# Fitting a helical minibinder to glutamate synthase

How can a small protein grip a surface that mixes exposed hydrophobic groups with charged ones? Covering nonpolar atoms is favorable, but polar groups stripped of water need new partners. This site on glutamate synthase from Pseudonocardia, possibly a single domain of the enzyme, poses that problem across a surface built mostly of loops.

The target sequence is: MDQVTLNCAELTTREVNAALAALPDGSRARILEPWGRHNLAVGLVNRITVEIEGNAGYFIGGLGDGPDVVVDGFVGWSAGENLMSGTVRVRGNASECTGASAHGGAVIVEGDASSRAGISLKGGTVLVGGDVGHMSGFMAQAGVMLVGGDAGHALGDSLYETVIYVAGSIASLGSDARAEDLTDDDVLTVKQLAALAGFDHIDPENVTRVASARQLYNFDALKDQRY

The starting binder, 87 residues long, is: MSYYDDDGAQGLLYRANAIIKVVKEHIDDNEEELTRKEKKILYIAVQDKLEEVLNIEDWDDLDEDDYNDLVDDAEDLLDYIEELINR

This is the structural model for those sequences.
Amino acid sequence: MDQVTLNCAELTTREVNAALAALPDGSRARILEPWGRHNLAVGLVNRITVEIEGNAGYFIGGLGDGPDVVVDGFVGWSAGENLMSGTVRVRGNASECTGASAHGGAVIVEGDASSRAGISLKGGTVLVGGDVGHMSGFMAQAGVMLVGGDAGHALGDSLYETVIYVAGSIASLGSDARAEDLTDDDVLTVKQLAALAGFDHIDPENVTRVASARQLYNFDALKDQRY
Amino acid sequence: MSYYDDDGAQGLLYRANAIIKVVKEHIDDNEEELTRKEKKILYIAVQDKLEEVLNIEDWDDLDEDDYNDLVDDAEDLLDYIEELINR
Repeated sequence: MDQVTLNCAELTTREVNAALAALPDGSRARILEPWGRHNLAVGLVNRITVEIEGNAGYFIGGLGDGPDVVVDGFVGWSAGENLMSGTVRVRGNASECTGASAHGGAVIVEGDASSRAGISLKGGTVLVGGDVGHMSGFMAQAGVMLVGGDAGHALGDSLYETVIYVAGSIASLGSDARAEDLTDDDVLTVKQLAALAGFDHIDPENVTRVASARQLYNFDALKDQRY
Repeated sequence: MSYYDDDGAQGLLYRANAIIKVVKEHIDDNEEELTRKEKKILYIAVQDKLEEVLNIEDWDDLDEDDYNDLVDDAEDLLDYIEELINR
């Protein structure tokens, strides 16, 4: 198993990312002394494992297709943005826009993820162990979200076909979002997502399912839905 | 100190500009070595960010010139990436 250690105190972000991109599939890399460094592990399309040993800045693991990125700390905004496949895991808290526009894979935050978590989600999963802030799931189109704590105001505003599961309270739902009854398939899905993320505190039978209130495959009905 | 939770529309523009800059730098750094697949990932990222910005509705503290500049930059970048894909 190939292992590489890269130290941010000795390398620029460009040098770190270039070294990561050059690693053969199956390699492991340790990133030392990140100290809030932005844009680490961006644009990776190789199947490697990257462990960032400390607090990092924004856009961590962005534009990824295949890598598994773990941050042993907190991160700034847009963690895992536009993830195509692979994973981005944050062991602490994340800032705004966690998992923005992910198309696949999983973005996992073990702590809280702040506002607009899962904004514009196109696929894959956004999994948060703690709370999310206001406007989470805004314009989310596909994929699934799981929130282990509380959700803020306007959850799922402009929601399309993404499904959001919330274990805690919801301050308010956004436009085009509604709470729905759980099915047996939902309970199975929540159980699987919680296991994937390692969230032991979630009872899959006691979450709120939030989904779109509009009929997305009946566009003529949308034109005529003026009561 | 960009670790703050920034919920305002101006914050979304700031993040969008930063991500567009990252995409531009990634292209500049990897010019001849980007595969067609990698170029498409970059195109999708810029397209998704532009869609997000065009759907902002809270304009109370938003500078219209900054908004228009961002939209123009994103559209120009999309055109450039599309050209790179089609070479």

The binder meets the target through an N-terminal loop and two helices. Each variant is made from the baseline, the best design so far, and compared with it. All structures and changes in binding described here are computed, with no measurement to confirm them.

## The two helices

The first variant is D29E/A45G. In helix 1, the binder's Asp29 forms a salt bridge with the target's Arg14; in helix 2, Ala45 rests against the target's Asn82. The calculation finds little difference, so the baseline stands. Glu29 preserves the salt bridge, while Gly45 only grazes the target's Leu63 and Asn82. The longer acid and the missing methyl group appear tolerable together.

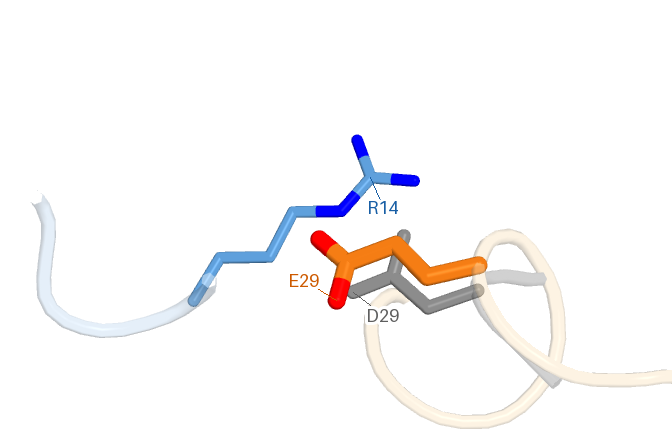
D29E beside the target's Arg14, with the old side chain gray, the new one orange and target residues blue. Each close-up shows one of several predicted models, with close polar atoms joined by dashes; some don't hold up in repeat predictions, and the text doesn't count them.

In I19M/D48L, the binder gives up Ile19, which lies against the target's Phe59 and Trp77, and Asp48, which hydrogen-bonds to the target's Asn82 and His103 and touches Ser101. This variant is a far poorer predicted binder and is discarded. No reliable binding geometry emerges, so new contacts cannot be described. Leucine cannot make aspartate's side-chain hydrogen bonds, a plausible cause, although Met19 may contribute.

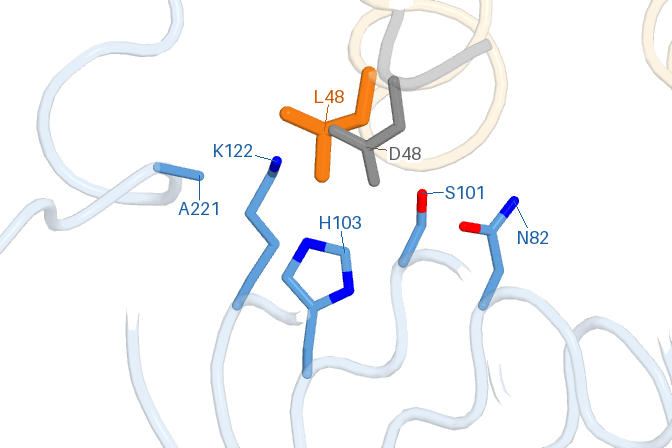
D48L with the target's Asn82, Ser101, His103 and Lys122.

R15H replaces a helix 1 arginine that packs against the target's Trp77, Glu96 and Cys97, pairing with Glu96 but also lying near the like charge of Arg116. The modelled interface improves, and R15H enters the baseline. His15 hydrogen-bonds to the target's Ser78 and Glu81 and still touches Cys97. The binder shifts, bringing its Leu12 onto the target's Phe138. A compact, mostly neutral ring probably relieves repulsion from Arg116 while still offering polar contacts.

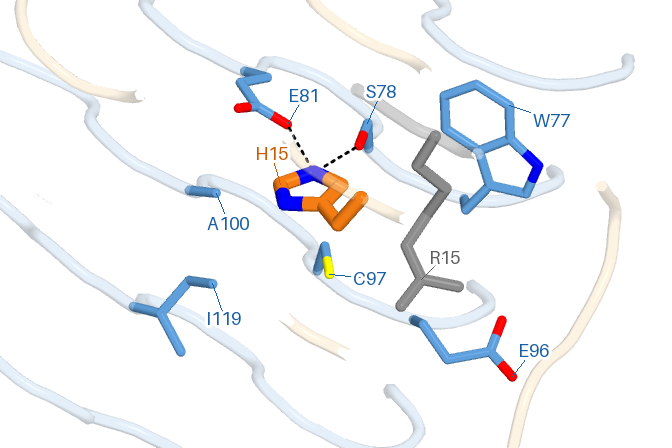
R15H among the target's Trp77, Ser78, Glu81, Glu96 and Cys97.

On helix 2, I41F alters an isoleucine seated against the target's Leu63 and Met84. The calculation strongly disfavors it, and Ile41 stays. Phe41 still reaches Met84 but exchanges Leu63 for the target's Asp65, against which the binder's Lys37 no longer packs. The ring seems to fit this patch poorly, placing nonpolar bulk beside a carboxylate.

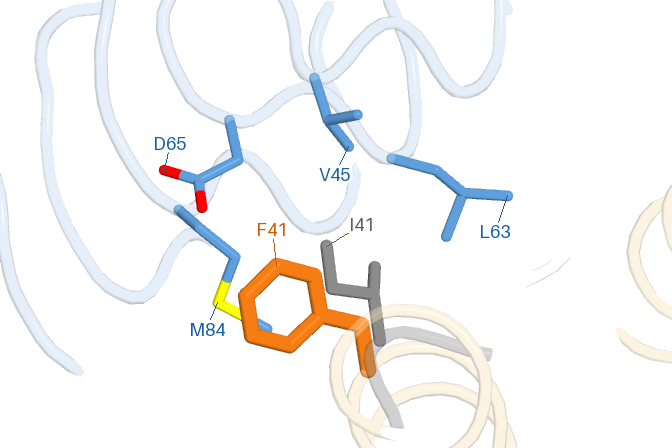
I41F with the target's Val45, Leu63, Asp65 and Met84.

K37Q/D48Y changes both the binder's Lys37, salt-bridged to the target's Asp65, and Asp48, the partner of the target's Asn82 and His103. The result is far inferior by the score, and neither substitution is kept. Gln37 touches the target's Val45 and offers Asp65 only a neutral hydrogen bond. Tyr48 bonds to the target's His103 and leans on Lys122, but loses Asn82. Either loss could be responsible.

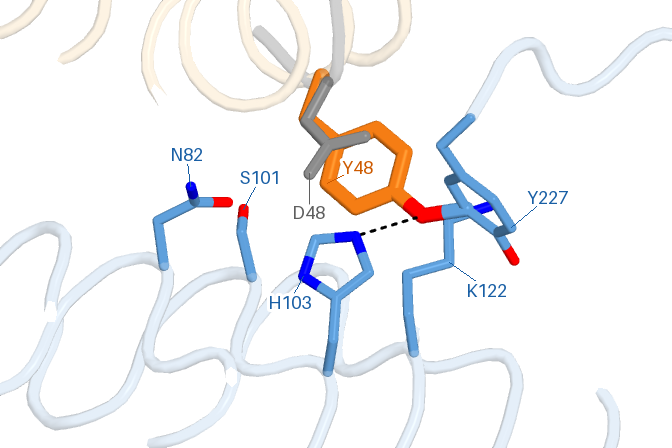
D48Y near the target's Asn82, Ser101, His103 and Lys122.

## The N-terminus and the helix edges

S2R concerns a serine in the binder's N-terminal loop that has no persistent contact with the target. The score is essentially unchanged, as is the baseline. Arg2 finds no lasting partner either, which probably explains why the added charge matters so little.

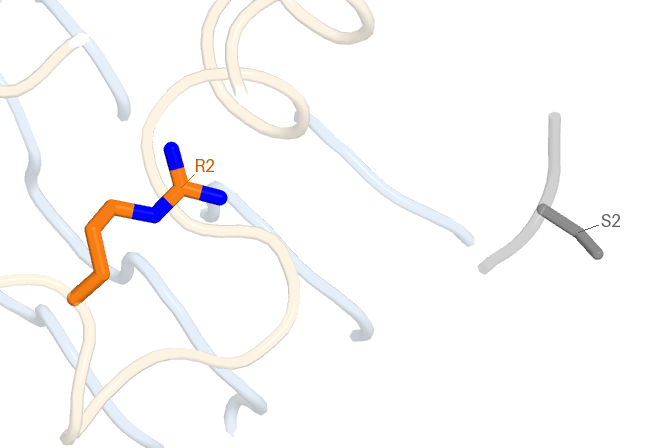
S2R, with the old binder overlaid on the new pose and no target residue near enough to draw.

K37G/E38R removes the binder lysine paired with the target's Asp65 and reverses the charge of Glu38, which touches the target's Val45. The modelled interface deteriorates sharply, and the variant is dropped. Gly37 makes no sustained contact, while Arg38 packs against the target's Val45 and Leu63 and hydrogen-bonds to the backbone of Gly43 and Leu63. The binder moves, and its His15 loses its hydrogen bonds. The missing salt bridge, glycine's weak helix propensity and the arginine are all possible causes.

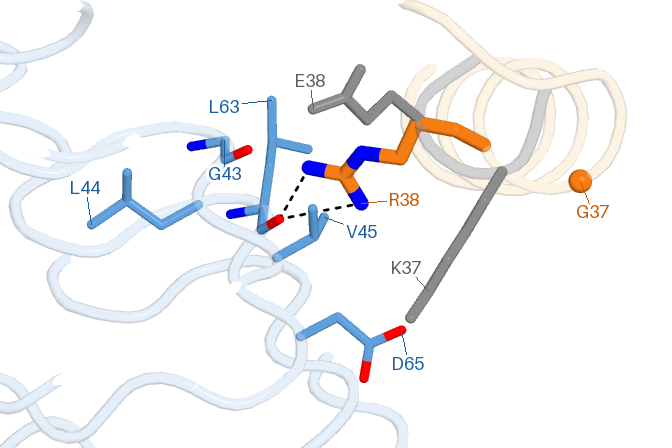
E38R and K37G beside the target's Gly43, Val45, Leu63 and Asp65.

In helix 1, G11D/I19L changes Gly11, at the fringe of the target's Arg116, and Ile19, now against the target's Phe59 and Glu81. Predicted binding stays about level, so the baseline holds. Asp11 forms a salt bridge with Arg116 but approaches the target's acidic Glu96, and Leu19 retains Phe59. As the binder shifts, its His15 trades hydrogen bonds for packing on the target's Trp77. Gains and losses may simply cancel.

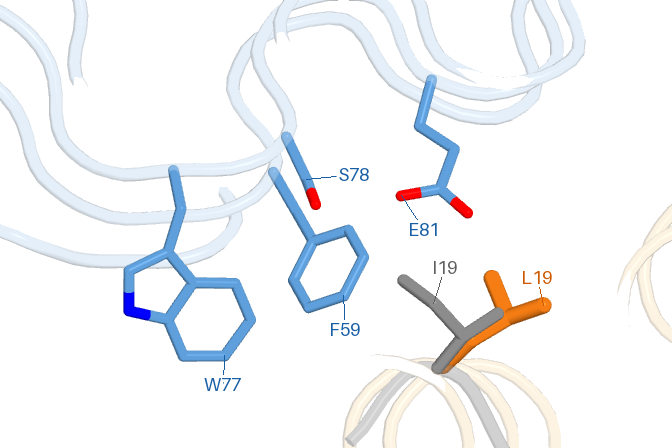
I19L with the target's Phe59, Trp77, Ser78 and Glu81.

Further along helix 1, H26F replaces a histidine lying on the target's Val42. The calculation has no clear preference, and His26 remains. Phe26 covers Val42 and also the target's Gly43, suggesting that either ring serves here.

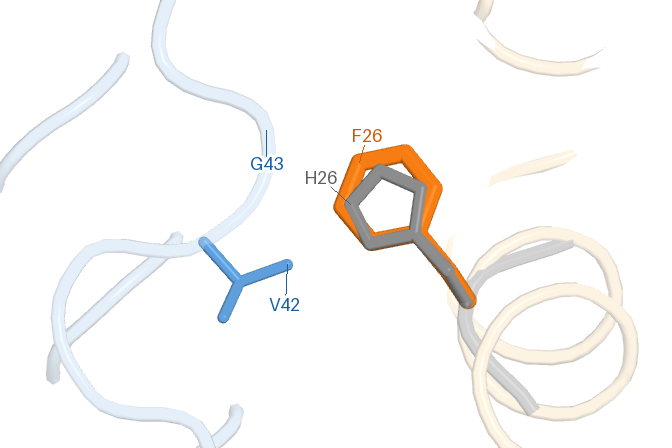
H26F against the target's Val42 and Gly43.

M1L changes the binder's first residue, which has no stable hold on the target. The variant scores much like the baseline and is not adopted. Leu1 is equally unengaged, so the interface presumably does not register the exchange.

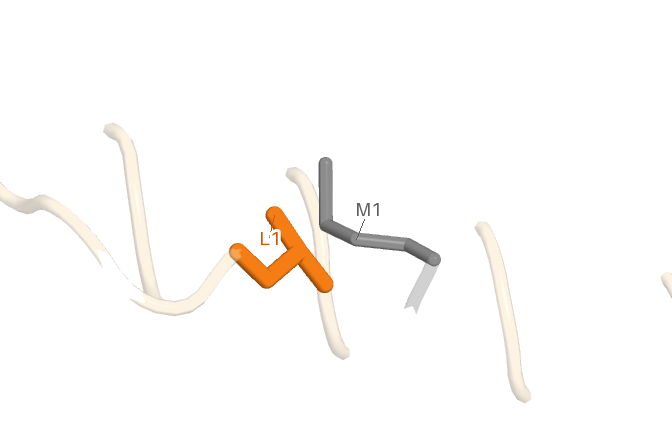
M1L, with the old binder superimposed on the new pose and no target residue within drawing range.

## Charged positions along the helices

K37E/E52D acts at both ends of the binder's helix 2 contact face, where Lys37 pairs with the target's Asp65 and Glu52 hydrogen-bonds to the target's Ser120. It is a poorer predicted binder and is set aside. Glu37 puts negative charge beside Asp65. Asp52 keeps Ser120 and pairs with the target's Lys122, but the binder's Glu51 loses its own bridge to that lysine. Repulsion at Asp65 is a likely cost, though the substitutions are not separated.

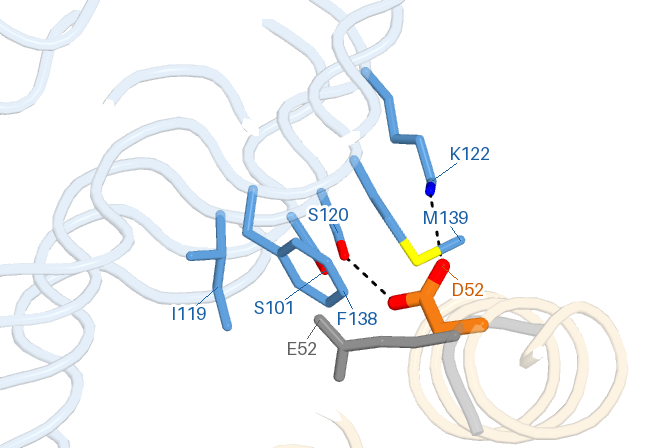
E52D among the target's Ile119, Ser120, Lys122 and Met139.

E25Y exchanges a helix 1 glutamate that only brushes the target's Asn39. The modelled interface neither improves nor deteriorates appreciably, and Glu25 stays. Tyr25 settles on no target residue, so the position appears peripheral.

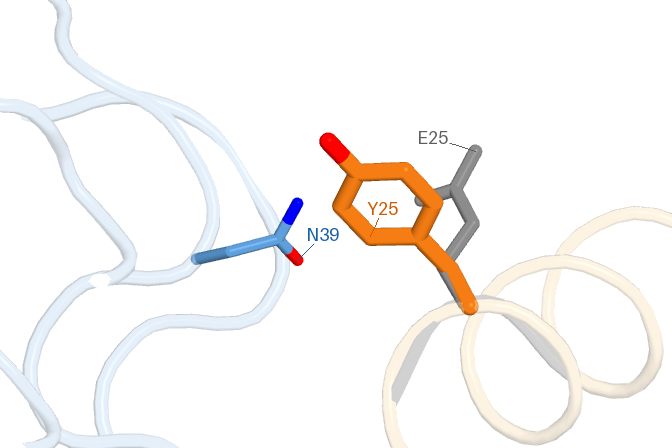
E25Y near the target's Asn39.

## The N-terminal loop and helix 2

In the loop, D7F replaces an aspartate that makes only glancing contact with the target's Arg116 in this baseline. The two designs are comparable by the score, so Asp7 is retained. Phe7 rests on the target's His134, but this contact apparently adds little net benefit.

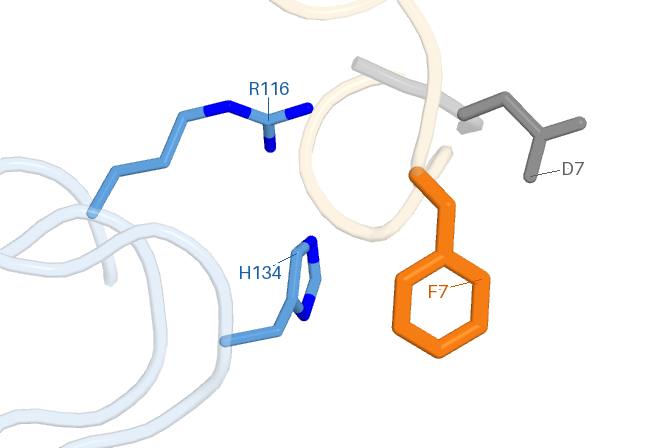
D7F with the target's Arg116 and His134.

Y4F/E52I removes polar groups from the binder's Tyr4, which skims the target's Glu96 and Arg116, and Glu52, the hydrogen-bond partner of the target's Ser120. The calculation favors this variant, and both substitutions join R15H in the baseline. Phe4 packs against the target's Trp77, Glu96 and Cys97, and its backbone hydrogen-bonds to Arg116. Ile52 lies against Ser120. Losing the hydroxyl may let the ring settle in, and isoleucine may be cheaper to bury than glutamate, but neither is tested alone.

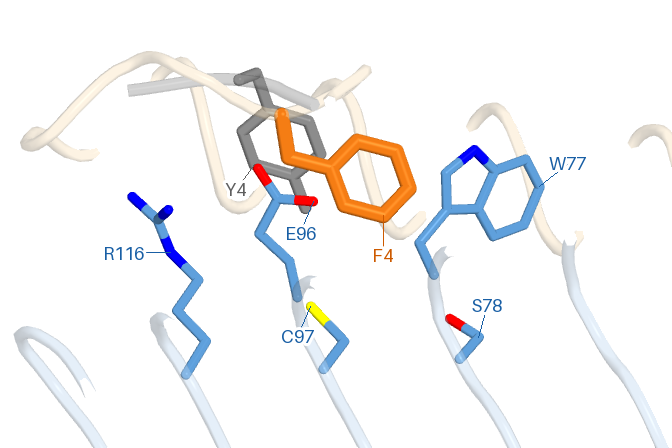
Y4F beside the target's Trp77, Glu96, Cys97 and Arg116.

I44H/D48Y changes the middle of helix 2. The binder's Ile44 packs on the target's His103, while Asp48 hydrogen-bonds to the target's Asn82 and His103 and now also pairs with Lys122. Predicted binding falls steeply, and the baseline is kept. His44 hardly reaches Asn82, and Tyr48 lies against the target's Ser101 and Lys122 without those polar bonds. The binder shifts, and its Phe4 loses its packing. Disruption around His103 plausibly unsettles the wider interface.

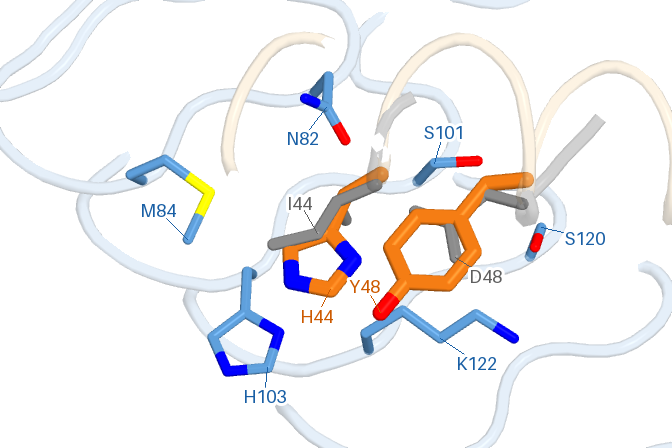
D48Y and I44H with the target's Asn82, Ser101, His103 and Lys122.

## The assembled interface

The best design carries Y4F/R15H/E52I. It is far superior to the start by the score, and its interface is predicted with confidence.

Its sequence is: MSYFDDDGAQGLLYHANAIIKVVKEHIDDNEEELTRKEKKILYIAVQDKLEIVLNIEDWDDLDEDDYNDLVDDAEDLLDYIEELINR

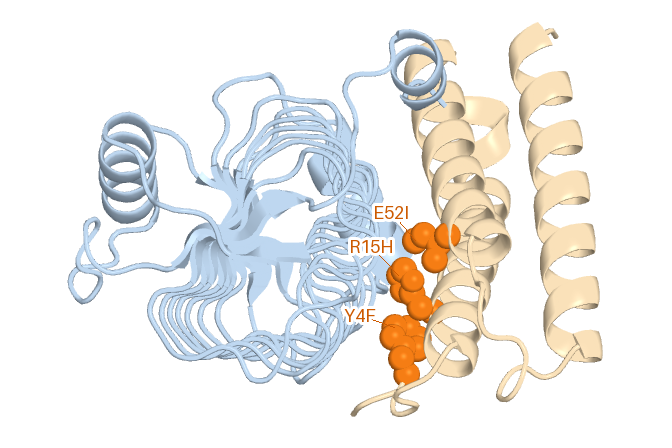
The final complex, with the target pale blue, the binder pale orange and side chains that differ from the start shown as orange spheres.

On helix 2, the predictions favor a branched aliphatic residue at binder position 41, against the target's Leu63 and Met84; phenylalanine there is costly on its own. They also favor keeping Asp48 among the target's Asn82, His103 and Lys122, and Lys37 opposite the target's Asp65. Every variant replacing either is disfavored, though each includes a second substitution.

On helix 1, they favor histidine over arginine at position 15, near the target's Glu81 and Cys97, while isoleucine or leucine at 19 can cover the target's Phe59. Phe4 by the target's Trp77 and Ile52 by its Ser120 are favored as a pair. The substitutions tried at binder positions 1, 2, 7, 25 and 26 make little difference.

The calculations thus suggest avoiding an aromatic ring at 41, leucine or tyrosine at 48, a long positive side chain at 15, and the loss or reversal of the positive charge facing the target's Asp65.